# Substitutions in a minibinder against an S1C family serine protease

The starting design is a 73-residue minibinder with three helices, modelled against an S1C family serine protease from Alphaproteobacteria. Every structure and effect described here is computed, and none has been confirmed by experiment.

Target sequence: ILDDLARGRSPHPARPWLGVFAQEMENHVVVVGISPKGPAARAEIKPGDLILAVDGKPVSDLTEFYAVMWSLGEAGVTVPLKILREGDAFEVEVRSMDRNALLKKRRLN

Starting design: SLSDLTPEEQELYDEAVEYFEENRDEIIKETGYPNLSPELFAEEVISYARADFLVNGENLPAAYKEFLDYYFN

Folding the sequences together gives this model.
């Protein structure tokens, strides 16, 4: 939980990853990109969707979105999202994953 | 939005812009967002880092590496 203070420490559970890229627009979190092989793509989340809440907790910026999602547990946890799409609100449950289980890790030096 | 960056956050923002410019094709592929700009990428990095600080108290350099691992490595 609070033990994720620094990368490179002893192994800690990976954070939930959904494969969404989002931006803030007027106090809303708007999905703008979907990783093609990620959990959100499999759950049929689309660009243009608004994420209104995570696990019943309203989110209005990206910082809240990340923080609430990570509070649910480690990679593999199911992340309930409330989505607004073209005026219709609905819930979808997205099974998160560890991104490293999907892709080869890369160095940035 | 991301007004009011601290000096440390501004440094991270600038590093994120530089990283985007050097890795544009890979980042666009991995995010699935073809119109991603350096500014939007950097804003996401800062939002991640702020969330990381709230949850873990992690300093900004570690948060930047964590962001890259989360999305790209």

The binder's second helix lies across target Leu62, Thr63, Tyr66, Ala67 and Trp70, a largely nonpolar helical surface. Binder Thr31, Tyr33 and Leu36 gather around target Phe21 on a neighbouring strand, while Tyr70 and Tyr71 of the third helix reach target Trp17 and Phe21. Binder Asp52 and Glu66 form salt bridges with target Arg15. Each design is built from and compared with the reference, meaning the best design so far.

## Glu44Val

The bottom line on Glu44Val is improved predicted binding. In the second helix, Glu44 rests against target Phe21 and Tyr66 and hydrogen bonds to the latter. Valine keeps Phe21 and exchanges Tyr66 for target Leu62. A small nonpolar side chain probably suits these surroundings better than a carboxylate, even though binder Tyr33 and Tyr70 lose some aromatic packing. This design becomes the reference.

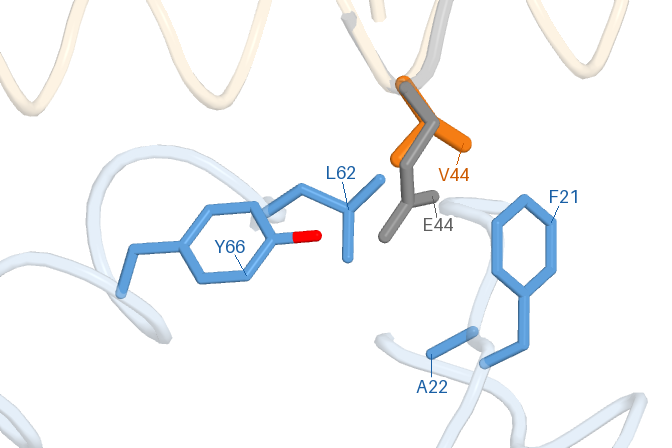
Glu44Val with the old side chain in gray, the new one in orange, and target Phe21, Ala22, Leu62 and Tyr66 in blue. The close-ups each come from a single predicted structure, whose polar contacts are dashed; some don't hold up in repeat predictions, and the text doesn't count them.

## Glu58Leu

With Glu58Leu on the binder, predicted affinity decreases relative to the reference. Neither side chain makes a lasting target contact from this loop position, so the contacts do not explain the loss. Glu58 stays.

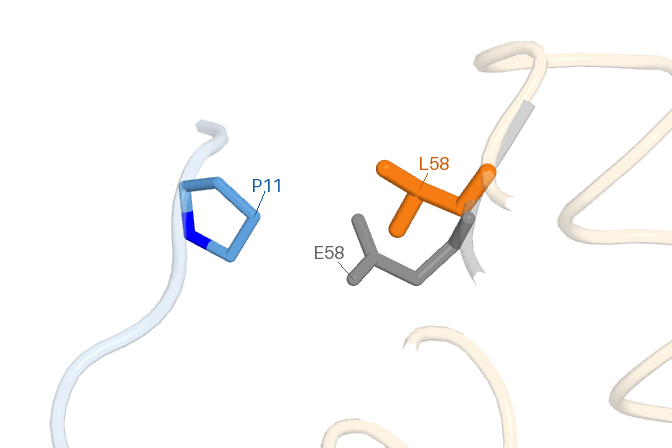
Glu58Leu, shown with target Pro11.

## Asp52Asn

In this binder, Asp52Asn reduces predicted binding. The salt bridge from the second helix to target Arg15 becomes a hydrogen bond. Asparagine is nearly the same size as aspartate, which points to the missing negative charge as the cause. Asp52 is retained.

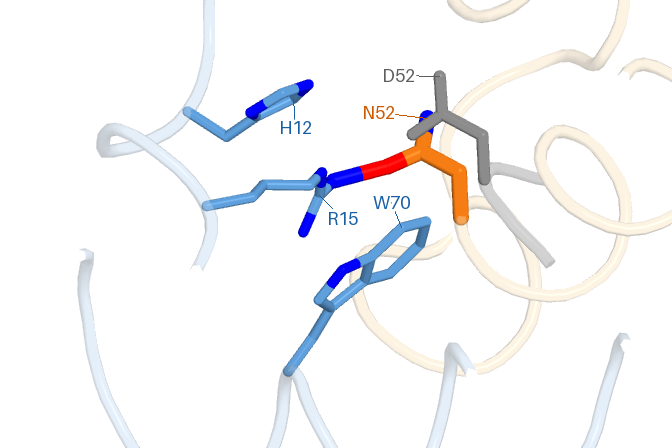
Asp52Asn, shown with target His12, Arg15 and Trp70.

## Leu54Phe

Leu54Phe is expected to weaken binding. Leu54, in the second helix, only grazes target Thr63, and phenylalanine makes similarly faint contact with target Ala67. The ring appears to add bulk without finding a surface to cover, and it is not kept.

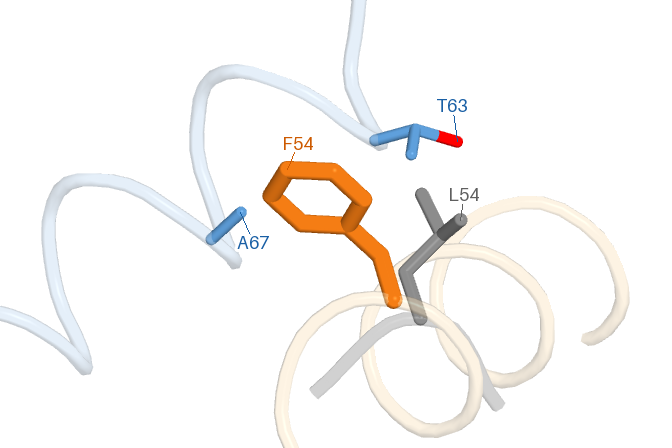
Leu54Phe, shown with target Thr63 and Ala67.

## Ala51Phe + Glu58Met + Tyr70Trp

If the binder acquires Ala51Phe + Glu58Met + Tyr70Trp, the complex is predicted to be far less stable. In the reference, Ala51 nestles against target Thr63 and Trp70, Tyr70 lies along target Arg15, Pro16 and Trp17, and Glu58 has no consistent partner. The new design cannot be placed reliably on the target. Either enlarged interface residue could cause crowding, but their effects are not separated here. The reference stands.

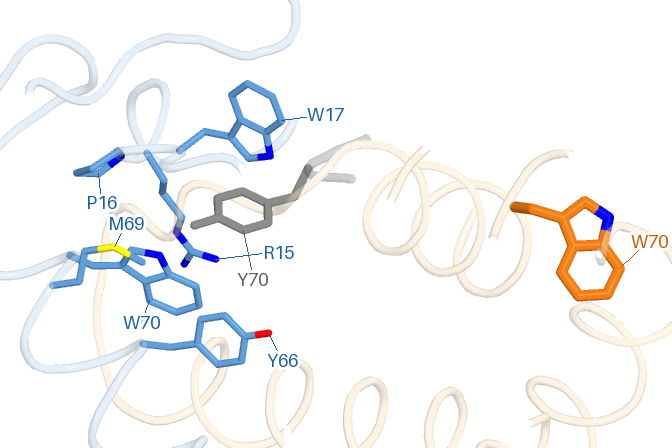
Tyr70Trp overlaid on the reference pose, with target Arg15, Pro16, Trp17 and Tyr66.

## Arg50Glu

Modelled binding after Arg50Glu is weaker. Arg50, in the second helix, brushes target Thr63, whereas glutamate hydrogen bonds to it. That added bond does not account for the result, although the charge reversal may carry a cost of its own. Arg50 remains.

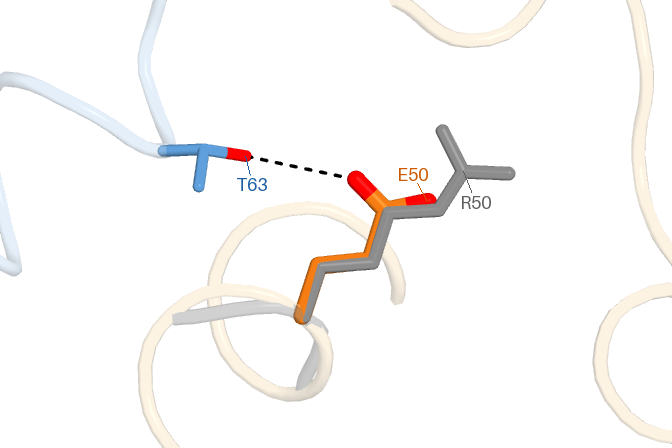
Arg50Glu, shown with target Thr63.

## Ala51Gly

The net result of Ala51Gly is much poorer predicted binding. Glycine removes the methyl group that fits against target Thr63 and Trp70, and no dependable binding arrangement emerges. Lost packing and glycine's tendency to loosen a helix are both plausible causes. Alanine is kept.

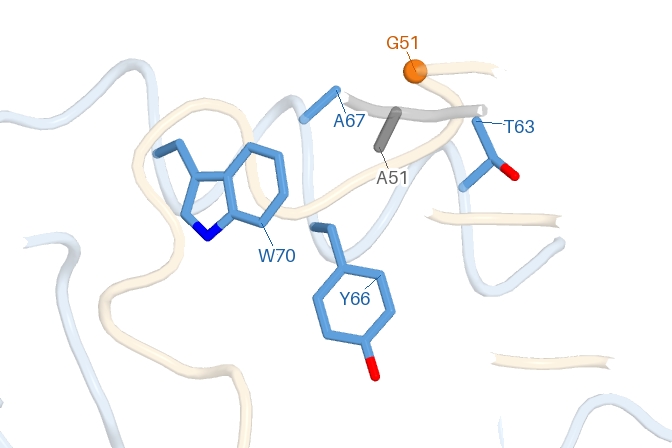
Ala51Gly overlaid on the reference pose, with target Thr63, Tyr66, Ala67 and Trp70.

## Gly32Leu + Leu40Thr + Ala51Asn

With Gly32Leu + Leu40Thr + Ala51Asn, computed affinity falls far below that of the reference. Beforehand, loop residue Gly32 skims the target strand from Val32 to Ile34, Leu40 leans on target Gln23, and Ala51 meets target Thr63 and Trp70. The new pose is too uncertain to interpret. A larger, polar residue at position 51 is a reasonable suspect, though the other substitutions may contribute. None is carried forward.

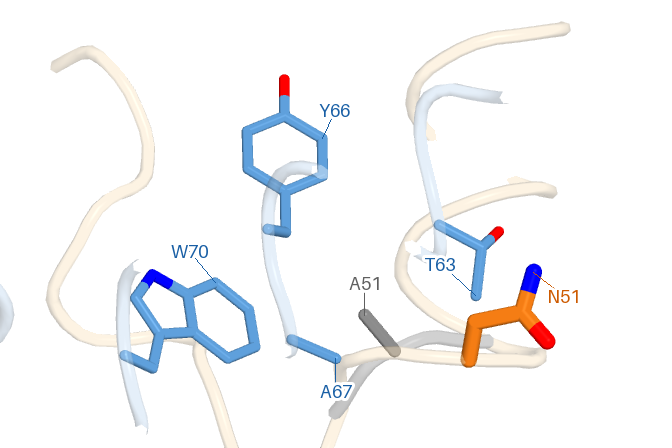
Ala51Asn overlaid on the reference pose, with target Thr63, Tyr66, Ala67 and Trp70.

## Ala51Leu

In this binder, Ala51Leu sharply reduces predicted binding. Leucine is nonpolar like alanine, yet the design has no trustworthy placement on the target. Together with the glycine result, this suggests that the space beside target Thr63 and Trp70 calls for a methyl group and has little room for more. The reference keeps Ala51.

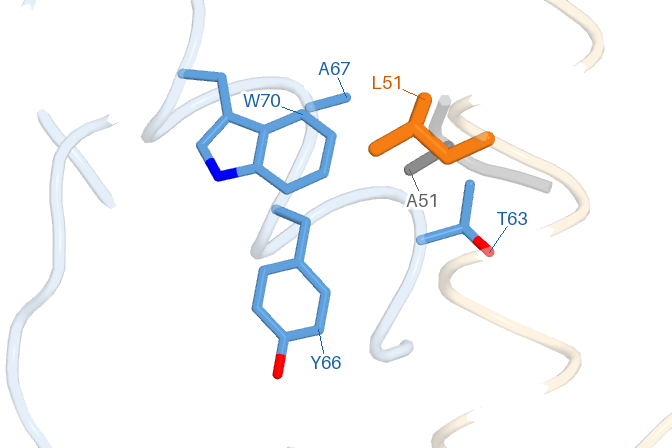
Ala51Leu, shown with target Thr63, Tyr66, Ala67 and Trp70.

## Asp25Glu + Tyr48Phe + Ala62Glu

Asp25Glu + Tyr48Phe + Ala62Glu is expected to improve binding. In the second helix, Phe48 preserves the packing against target Tyr66 and Trp70 while giving up tyrosine's hydrogen bond to target Arg15. Binder positions 25 and 62, in the first and third helices, have no persistent target contact before or after. A less polar ring may suit the aromatic patch, but the gain belongs to the set as a whole. All three enter the reference.

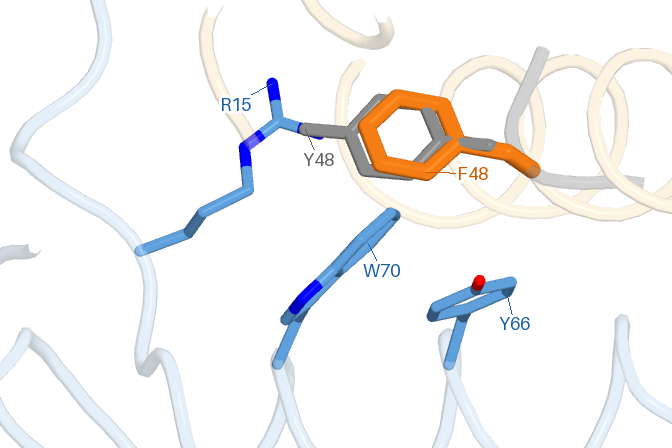
Tyr48Phe, shown with target Arg15, Tyr66 and Trp70.

## Ser47Pro + Tyr71Phe + Asn73Leu

Should the binder acquire Ser47Pro + Tyr71Phe + Asn73Leu, a less stable complex is predicted. Pro47 retains serine's contacts with target Leu62 and Thr63, although proline can strain a helix. Phe71 packs against target Tyr66 but cannot hydrogen bond to it, and terminal Leu73 loses a backbone hydrogen bond to target Arg99. Any of these could contribute, and the set is dropped.

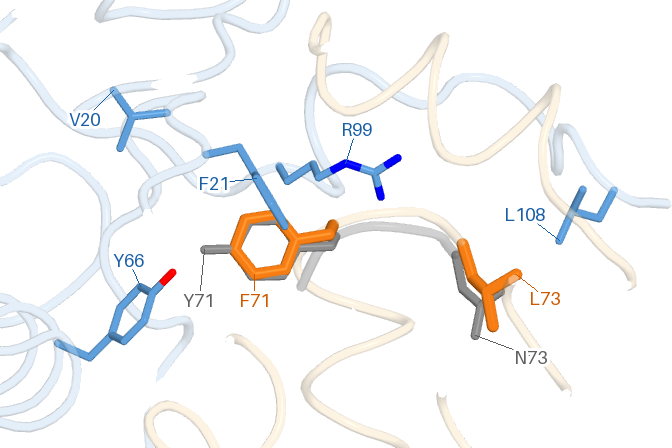
Tyr71Phe and Asn73Leu, shown with target Val20, Phe21, Tyr66 and Arg99.

## Glu62Ala

Predicted binding after Glu62Ala is about the same. Neither residue steadily engages the target in this comparison, and a new salt bridge from binder Glu30 to target Arg106 brings no clear benefit. This reversal suggests that the earlier gain owes more to Tyr48Phe or Asp25Glu. The reference retains Glu62.

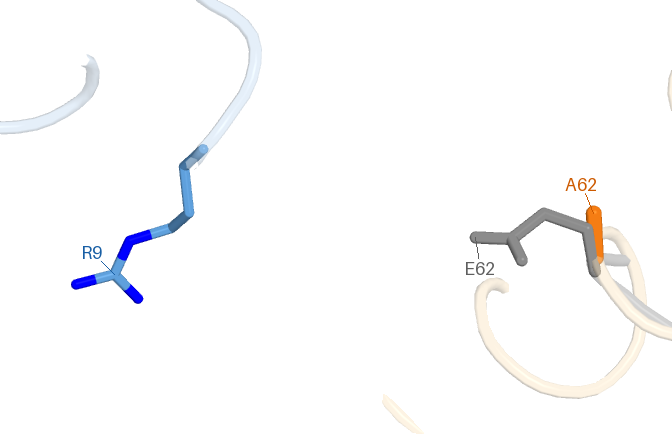
Glu62Ala, shown with target Arg9.

## Thr31Asn + Leu36Ile + Glu62Asp

The upshot of Thr31Asn + Leu36Ile + Glu62Asp is poorer computed binding. Thr31, in the first helix, packs against target Phe21, whereas asparagine only brushes target Gly33 and Ile34. Ile36 maintains the loop's contact with Phe21, and Asp62 finds no stable partner. Reduced coverage of Phe21 is a plausible cause, though it is not tested alone. The reference is unchanged.

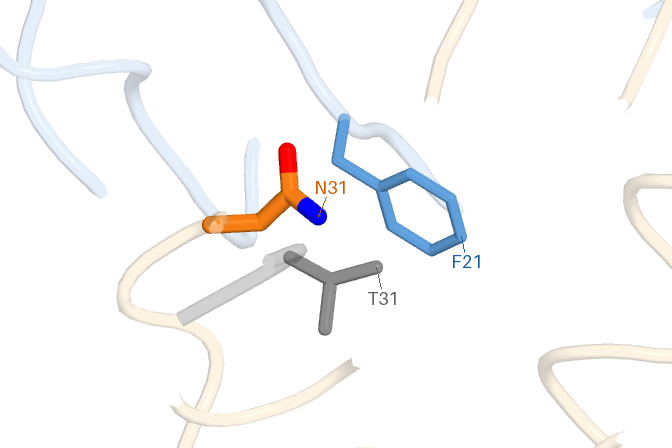
Thr31Asn, shown with target Phe21.

## Leu40Gln

With Leu40Gln on the binder, predicted affinity increases relative to the reference. Leu40, early in the second helix, has only marginal contact with target Gln23 at this stage, while glutamine settles against it. A longer side chain with a polar tip probably matches this polar neighbour better. This design becomes the reference.

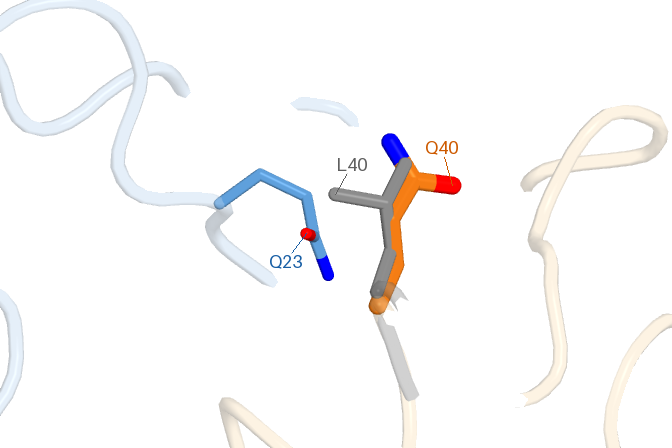
Leu40Gln, shown with target Gln23.

## Leu54Ile

In this binder, Leu54Ile does not appreciably alter predicted binding. Isoleucine keeps the glancing contact with target Thr63 and adds an equally light one with target Ala67. This peripheral position seems to tolerate a similar aliphatic residue better than the ring tried earlier. Leu54 stays.

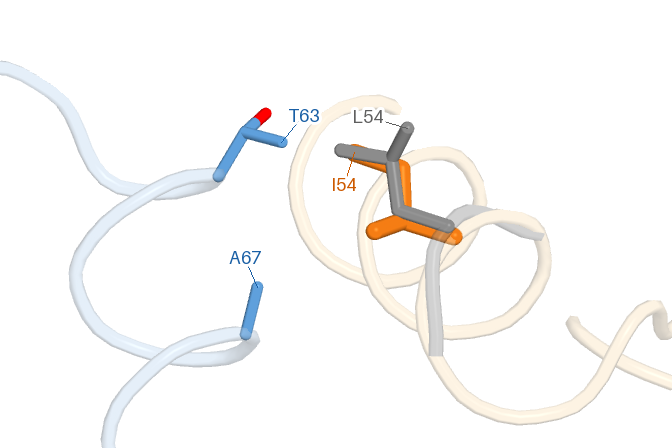
Leu54Ile, shown with target Thr63 and Ala67.

## Val55Lys + Lys65Arg + Asn73His

Val55Lys + Lys65Arg + Asn73His is expected to weaken binding. At binder position 55, packing shifts from target Ala67 to Trp70, bringing a charge toward a nonpolar surface. Arg65 loses lysine's faint contact with target Gly8. His73, like Leu73 before it, lacks the backbone hydrogen bond to target Arg99. The individual costs are unresolved, and none of the three is adopted.

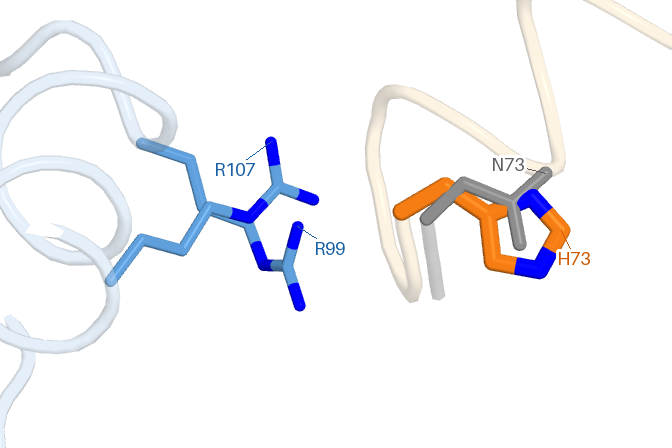
Asn73His, shown with target Arg99 and Arg107.

## Ser47Asn

Assuming the binder acquires Ser47Asn, the modelled complex is far less stable. Asparagine keeps the packing against target Leu62 and the backbone hydrogen bond to target Thr63, and adds another bond to Thr63. However, binder Val44 loses target Leu62, and binder Asp69 and Asn73 lose their backbone bonds to target Arg99. The larger residue may shift the whole binder, at a cost that new contacts from its Thr31 and Tyr33 do not repay. Ser47 is retained.

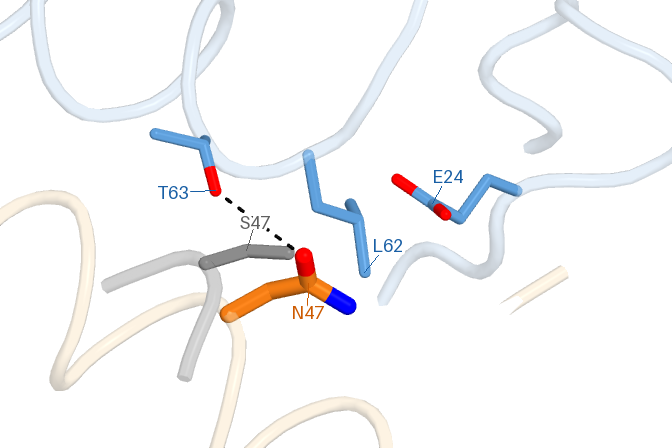
Ser47Asn, shown with target Glu24, Leu62 and Thr63.

## Gln40Glu + Val44Glu + Phe48Tyr

Predicted binding after Gln40Glu + Val44Glu + Phe48Tyr is much weaker. Glu40 still meets target Gln23 and adds a backbone hydrogen bond, while Glu44 and Tyr48 recover their original bonds to target Tyr66 and Arg15. Position 44 loses target Leu62, and binder Asp69 and Asn73 again release target Arg99. The added polar groups may cost more in displaced water than their bonds return. The set is not carried forward.

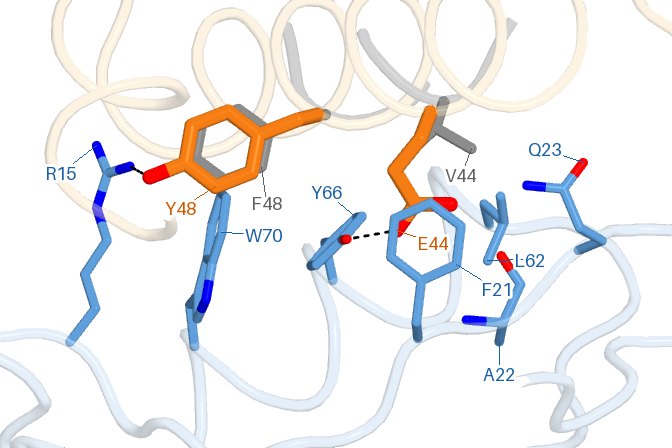
Val44Glu and Phe48Tyr, shown with target Arg15, Phe21, Leu62, Tyr66 and Trp70.

## The resulting design

The best design overall carries Asp25Glu + Leu40Gln + Glu44Val + Tyr48Phe + Ala62Glu. It is predicted to bind far better than the starting design, and its interface is modelled with confidence.

Final sequence: SLSDLTPEEQELYDEAVEYFEENREEIIKETGYPNLSPEQFAEVVISFARADFLVNGENLPEAYKEFLDYYFN

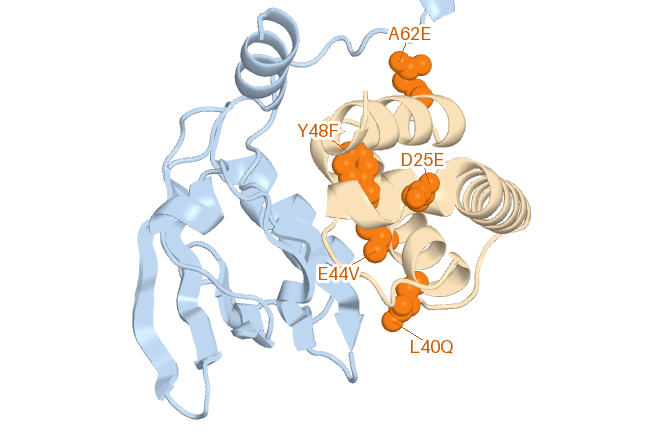
The whole final complex, with the target in pale blue, the binder in pale orange and the substituted side chains as orange spheres.

## What this target wants from a binder

The predictions favor a closely fitted second helix over target Phe21, Leu62, Thr63, Tyr66, Ala67 and Trp70. Size appears most critical at binder positions 51 and 47: alanine fares far better than glycine or leucine at the first, and serine far better than asparagine at the second. Position 44 prefers nonpolar valine to glutamate. Phe48 and Val55 complete this face, although their support comes only from combined substitutions.

Around that core, the favored binder offers Gln40 to target Gln23 and a negative charge at position 52 to target Arg15. It also keeps Thr31, Leu36 and Tyr71 around target Phe21, Tyr70 against target Trp17, and backbone bonds from Asp69 and Asn73 to target Arg99, none of them tested singly.

The predictions argue against enlarging the small residues of the second helix, placing charge in its nonpolar face, or neutralizing Asp52. They also disfavor glutamate at binder position 50, phenylalanine at 54 and leucine at 58. An extra hydrogen bond is a poor guide by itself, since several designs gain one and are still expected to bind more weakly.